# Editing a nanobody against a C-type lectin-like protein

The target is a C-type lectin-like protein from Hemiscylliidae, or possibly one domain of it.

Target sequence: MARRYCPSGFIYFGYCYKFVLEKKTWIDAELHCQHLSPGGHLASLHGMEQNNVLAEMIRNSQNKCAPIWIGLNDVHKEGTFQWSDGSASDFMYWMKGEPNNLDGTEHCGQILFENSVQWNDARCSSPLCFLCSYKLPSPCCE

Starting nanobody, numbered sequentially along the chain: EVQLVESGGGVVQPGGSLRLSCVASRIPLSYFNMAWYRQTPGNQRDWLATILLFDRTVYADSVKGRFTVSRDNAKNTVYLQMNSLRPEDTALYYCRDPTYGYWGQGTLVTVSS

Every structure and binding effect described here is a computational prediction, not a measurement.

## N33Y, R56Y and P98W

Q: If N33Y, R56Y and P98W are adopted, are they worth keeping for binding purposes?

A: No, predicted binding declines sharply. In the starting binder, R56 forms a salt bridge with target E56, P98 rests against target Y12 and F13, and N33 grazes target M57. The candidate cannot be placed reliably on the target, perhaps because of the added bulk or the lost charge pair. The starting design remains the template, the best design so far and the basis for further edits.

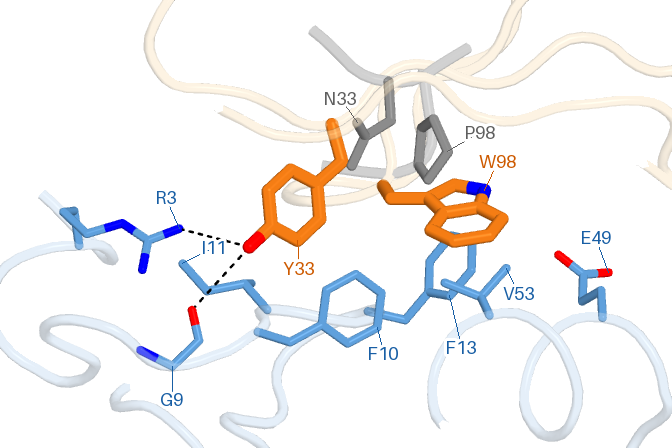
P98W and N33Y near target I11, F13 and V53, with old side chains gray, new ones orange and target residues blue. Each close-up shows one of several predicted models, with close polar atoms joined by dashes; the text goes by what most predictions agree on, which may be fewer bonds.

## T99S

Q: What does T99S do to affinity for the target?

A: It raises predicted affinity. T99, in the binder's CDR3, has no lasting contact, whereas serine lies against target Y12 and hydrogen-bonds to the backbone of target F13. Dropping a methyl group may let the loop settle closer. Although binder L52 loses contact with target E56, this candidate becomes the template.

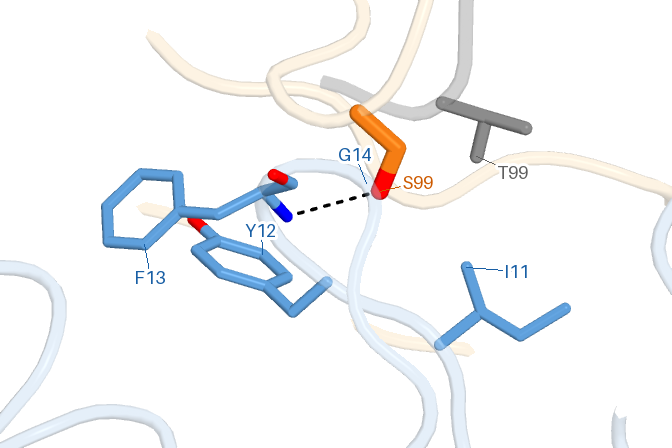
T99S beside target I11, Y12, F13 and G14.

## N33L and P98A

Q: In short, what is the expected effect of N33L and P98A on binding?

A: They are expected to enhance it. Where binder N33 only brushes target I11 and Y12, leucine makes hydrophobic contact with target Y12 and M57. Alanine keeps proline's packing against target Y12 and F13 and adds a backbone-to-backbone hydrogen bond with the latter, plausibly because it frees the main chain from proline's ring. Binder L52 and R96 gain contacts, while W47 and T50 lose some. Either edit could drive the gain, and both enter the template.

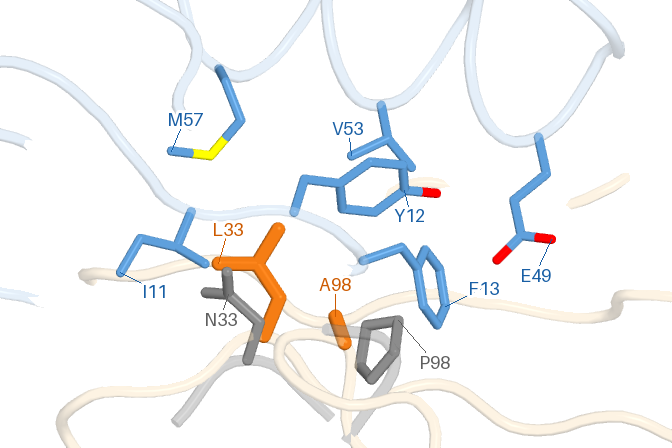
P98A and N33L with target Y12, F13 and M57.

## V58W

Q: Does V58W make this a better or a worse binder?

A: A far worse binder, by prediction. V58, in CDR2, fits against N52 and E56 on a target helix. With tryptophan, no dependable binding arrangement emerges, which suggests that the large ring has no room against the helix.

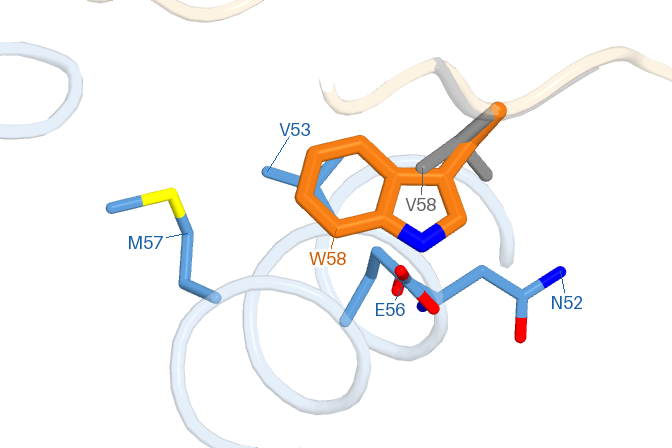
V58W laid onto the template's pose, near target N52, V53, E56 and M57.

## L52I, A98P and S99N

Q: Are L52I, A98P and S99N worth keeping?

A: No, modelled binding declines. Isoleucine preserves leucine's contacts with target E56 and M57. Asparagine replaces serine's main-chain bond to target G14 with hydrogen bonds to the backbone of target I11, F13 and G14. Proline, however, gives up alanine's packing and backbone bond with target F13, and binder R96 loses that residue too. These losses may outweigh the new bonds.

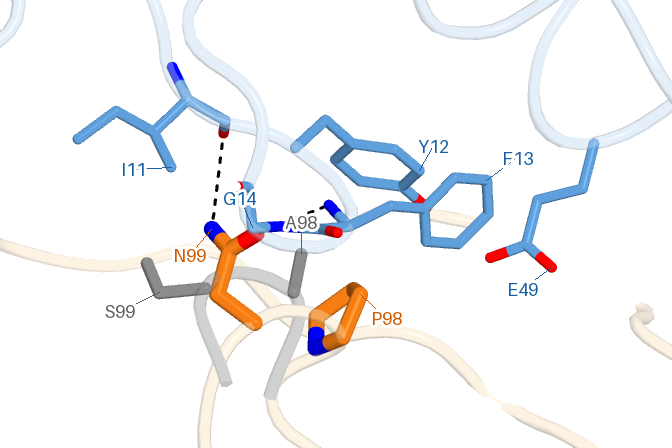
S99N and A98P alongside target I11, Y12, F13 and G14.

## L29E and L52I

Q: What do L29E and L52I do to affinity?

A: They leave predicted affinity about where it is. Binder position 29 goes from no regular contact to a glancing one with target R3, and isoleucine covers target E56 and M57 as leucine does. Elsewhere, binder Y100 gains a contact while L33 and R56 each lose one. The template is unchanged.

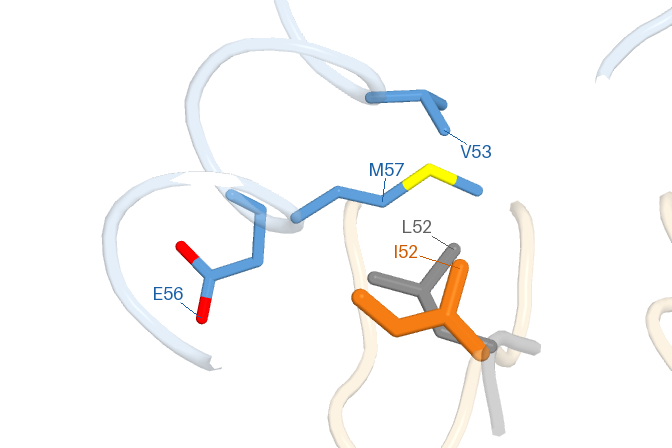
L52I facing target V53, E56 and M57.

## D97L and A98F

Q: What effect on binding is expected from D97L and A98F?

A: They are expected to diminish it greatly. Binder D97 only skims target F13, but A98 sits against target Y12 and F13, close enough for the backbones to bond. The candidate has no convincing fit. Phenylalanine may crowd that close approach, or losing aspartate may reshape CDR3.

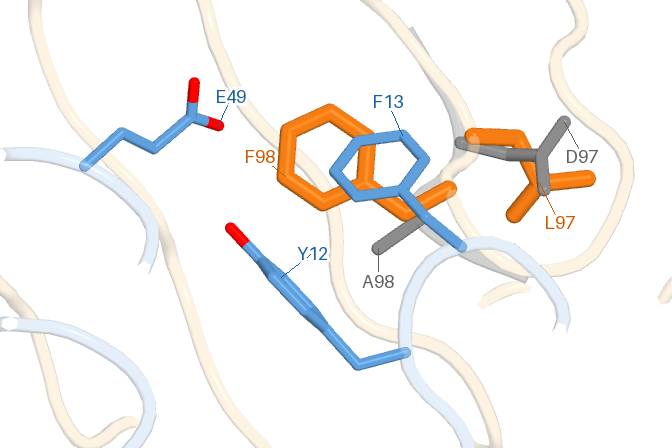
A98F and D97L superimposed on the template's pose, by target Y12, F13 and E49.

## R56K and D97F

Q: Is the binder better or worse with R56K and D97F?

A: Much worse, as computed. In the template, R56 hydrogen-bonds to the backbone of target E56, and D97 hardly reaches target F13. Lysine keeps the positive charge but lacks arginine's branched hydrogen-bonding group, while phenylalanine puts a large ring where a small acid sits. With no trustworthy complex to inspect, neither edit can be singled out.

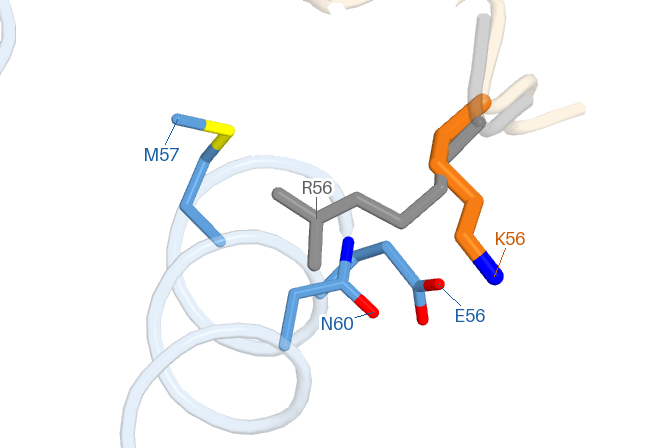
R56K near target E56, M57 and N60.

## V58Y and S99G

Q: If V58Y and S99G are made, do they merit keeping?

A: No, predicted binding falls steeply. Binder V58 meets target N52 and E56, and S99 shares a backbone bond with target G14, but the candidate's placement is uncertain. Tyrosine may crowd the helix, as tryptophan appears to, though glycine could also make CDR3 too flexible.

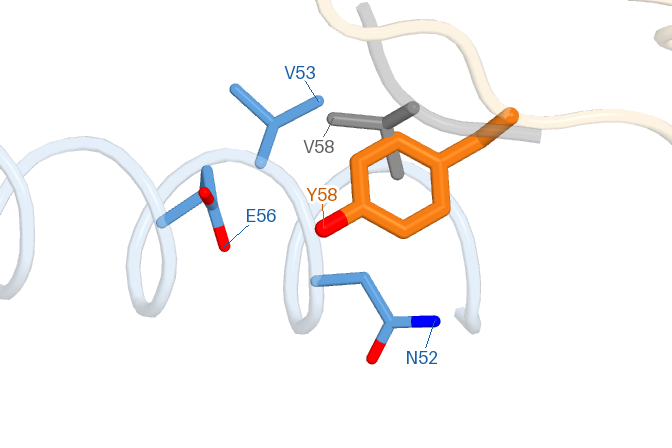
V58Y beside target N52, V53 and E56.

## P28T

Q: How does P28T affect affinity for the target?

A: It leaves modelled affinity essentially alone. Neither proline nor threonine at this CDR1 position makes a sustained contact with the target, which probably explains the indifference. The edit is not carried forward.

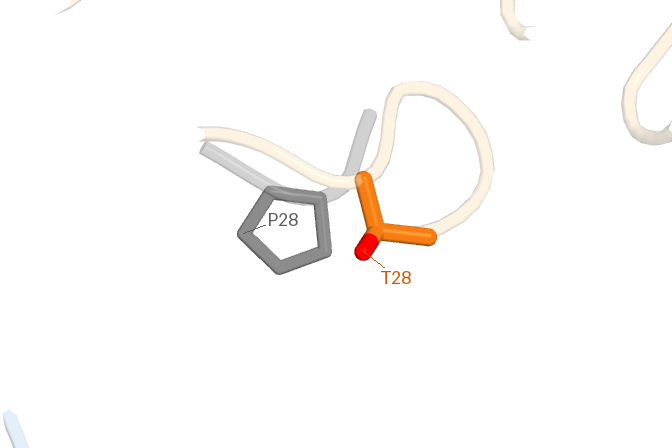
P28T, with no target residue close enough to be drawn.

## L52F

Q: Briefly, what is L52F expected to do to binding?

A: It is expected to diminish binding. Phenylalanine retains leucine's contacts with target E56 and M57 and also reaches target F10 and V53. Meanwhile, binder L33 trades target Y12 for F10. The ring may disturb the neighboring packing, so touching more residues need not mean fitting better.

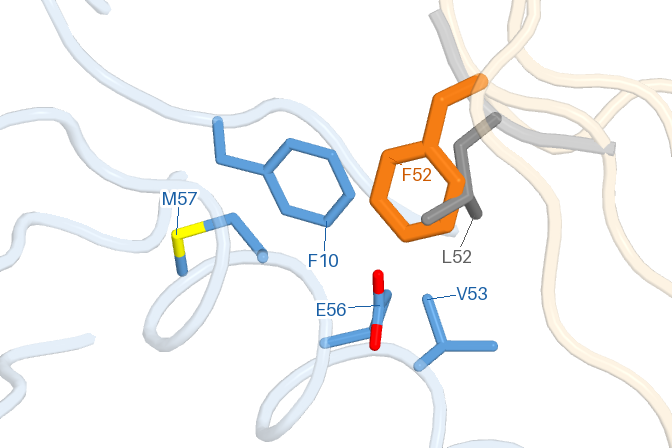
L52F among target F10, V53, E56 and M57.

## L33I and A98L

Q: Do L33I and A98L give a better or a worse binder?

A: A far worse one, according to the prediction. The template's L33 leans on target Y12 and M57, and its A98 nestles against target Y12 and F13. The candidate finds no reliable position. L33I only moves a branch, whereas A98L adds bulk at a backbone contact, making it the likelier, though unproven, cause.

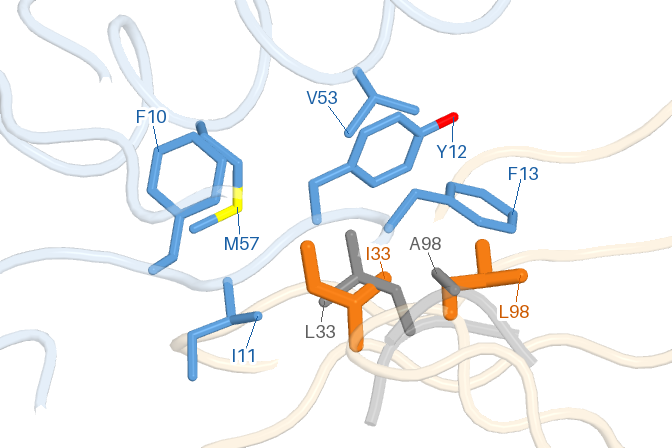
A98L and L33I with target Y12, F13 and M57.

## A35N, R56V and S99Y

Q: Are A35N, R56V and S99Y worth adopting for binding purposes?

A: No, computed binding declines severely. Binder A35 lightly touches target E49, while R56 and S99 bond to the target backbone at E56 and G14, respectively. Valine cannot supply arginine's side-chain hydrogen bonds, and the other edits both demand more space. Any of these could explain why no well-defined complex results.

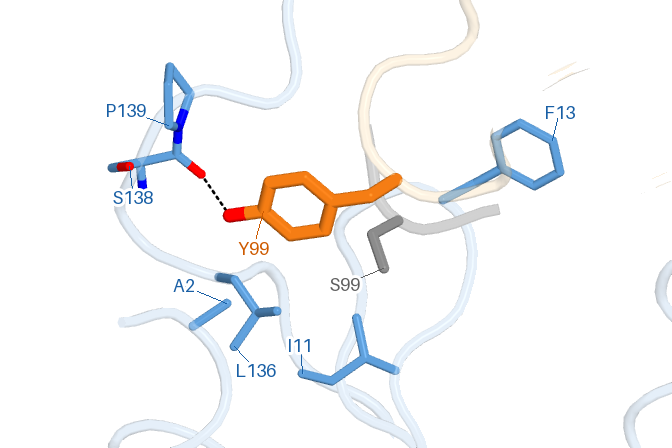
S99Y near target A2, I11, F13 and P139.

## R96F, A98L and Y100M

Q: What happens to affinity with R96F, A98L and Y100M?

A: Predicted affinity is greatly reduced. All three edits replace CDR3 residues that touch the target: R96 meets target F13, A98 target Y12 and F13, and Y100 target P139. This candidate cannot be positioned with confidence either. That again fits crowding by leucine at 98, but the accompanying edits may matter as well.

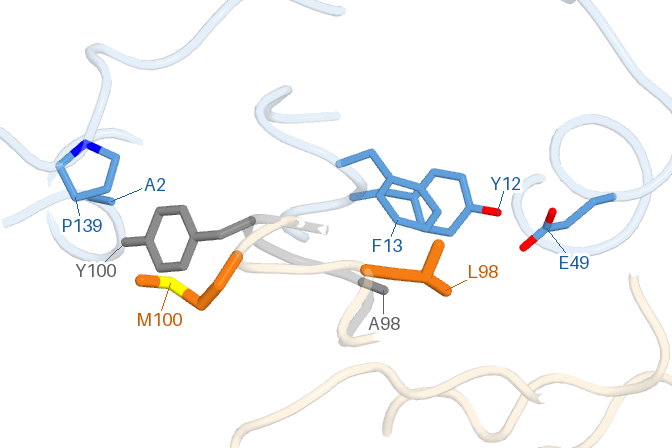
A98L and Y100M laid onto the template's pose, near target Y12, F13 and P139.

## L29E, L33I and L52I

Q: What is the expected effect of L29E, L33I and L52I together?

A: They are expected to enhance binding. Binder position 29 still has no steady partner, and the isoleucines keep the leucines' contacts, I33 with target Y12 and M57 and I52 with target E56 and M57. Binder R56 adds packing against target E56. Since L29E with L52I changes little, L33I appears to make the difference in this setting, although its contacts do not show why. All three edits join the template.

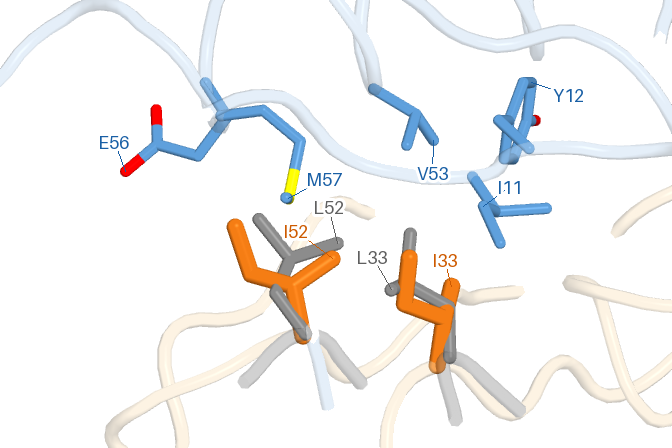
L33I and L52I against target Y12, E56 and M57.

## R56I, V58K and S99T

Q: Do R56I, V58K and S99T turn this into a better or a worse binder?

A: A much worse binder, as modelled. The template's R56 forms a salt bridge with target E56, its V58 lies against target N52, V53 and E56, and its S99 bonds to the backbone of target F13 and G14. The candidate has no credible bound arrangement. Removing the salt bridge, putting a long charged chain in valine's place and reversing the favorable T99S edit may all contribute.

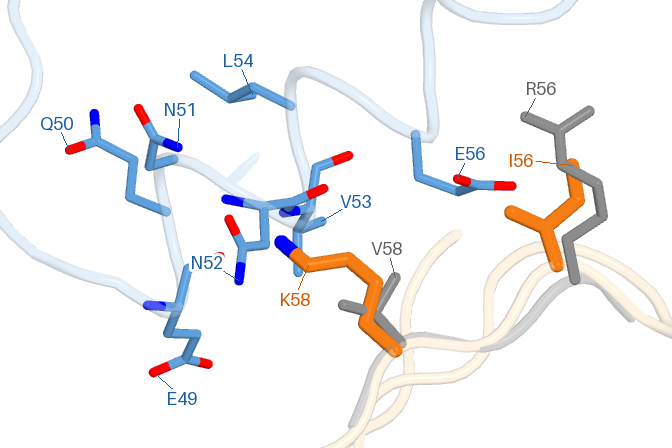
V58K and R56I overlaid on the template's pose, by target N52, V53 and E56.

## I33L, I52V and S99I

Q: If I33L, I52V and S99I are introduced, are they worth retaining?

A: No, predicted binding declines. Binder position 33 slips from packing against target Y12 and M57 to grazing target I11 and Y12. The shorter V52 keeps target M57 but loses E56. I99 touches target I11 and retains the backbone bond to target G14, but not the one to F13. Looser packing around target M57 may be responsible, despite new contacts between binder T50 and target Y12.

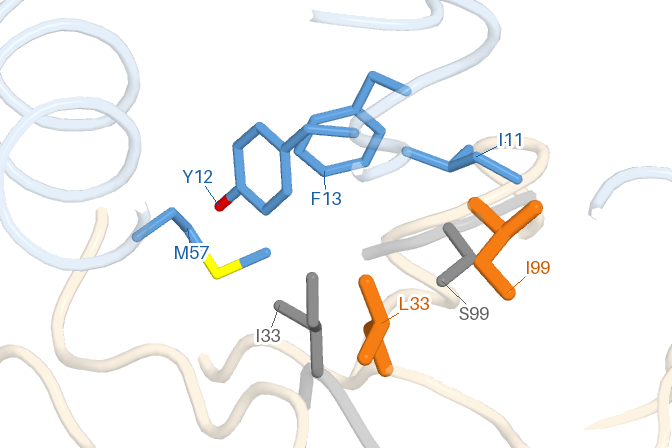
S99I and I33L near target I11, Y12, F13 and M57.

## S30E and L53F

Q: What do S30E and L53F do to affinity for the target?

A: They raise predicted affinity. Neither S30 nor L53 of the binder engages the target consistently. Glutamate now forms a salt bridge with target R3, and phenylalanine rests on target M57, whose sulfur-containing side chain suits an aromatic partner. The additions seem to outweigh binder I33's lost contact with target Y12, though their shares cannot be separated. Both enter the template.

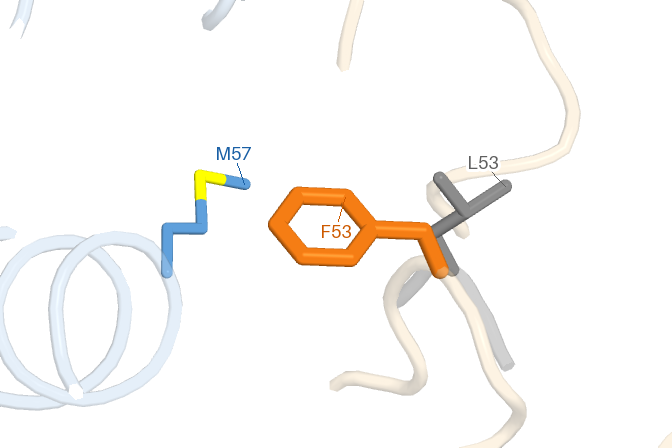
L53F next to target M57.

## What this target wants from a binder

The best design carries L29E, S30E, N33I, L52I, L53F, P98A and T99S. It is predicted to bind far better than the starting nanobody, with a confidently modelled interface.

Final sequence: EVQLVESGGGVVQPGGSLRLSCVASRIPEEYFIMAWYRQTPGNQRDWLATIIFFDRTVYADSVKGRFTVSRDNAKNTVYLQMNSLRPEDTALYYCRDASYGYWGQGTLVTVSS

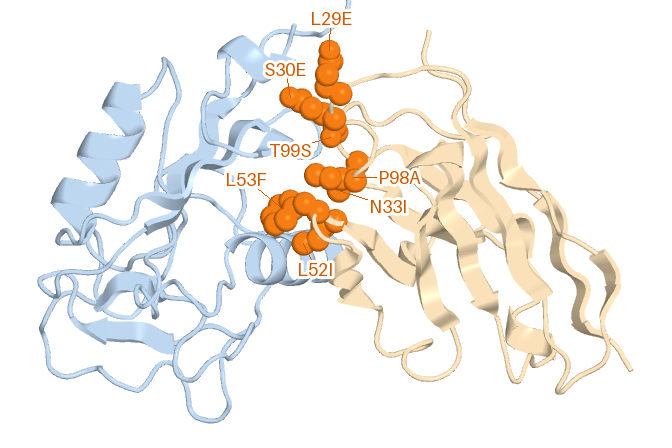
The whole final complex, with the target pale blue, the binder pale orange and side chains that differ from the start as orange spheres.

Along the target helix, the predictions favor moderately sized hydrophobic side chains: binder I33 on target M57, I52 on target E56 and M57, and V58 on target N52, V53 and E56. Binder R56 supplies a positive partner for target E56. The unedited Y37 and W47 hold target E49, and T50 meets target V53. Binder E30 and F53, favored as a pair, add an acid for target R3 and a ring for target M57.

At target Y12, F13 and G14, the predictions favor small CDR3 residues, A98 and S99, which appear to let the backbones bond. Beside them, binder R96 contacts target F13 and Y100 contacts target P139.

The clearest things to avoid in the binder are tryptophan at 58 and phenylalanine at 52, each unfavorable on its own. The predictions also disfavor bulky residues at 98 and replacements of R56 or D97, although that evidence comes only from combined edits.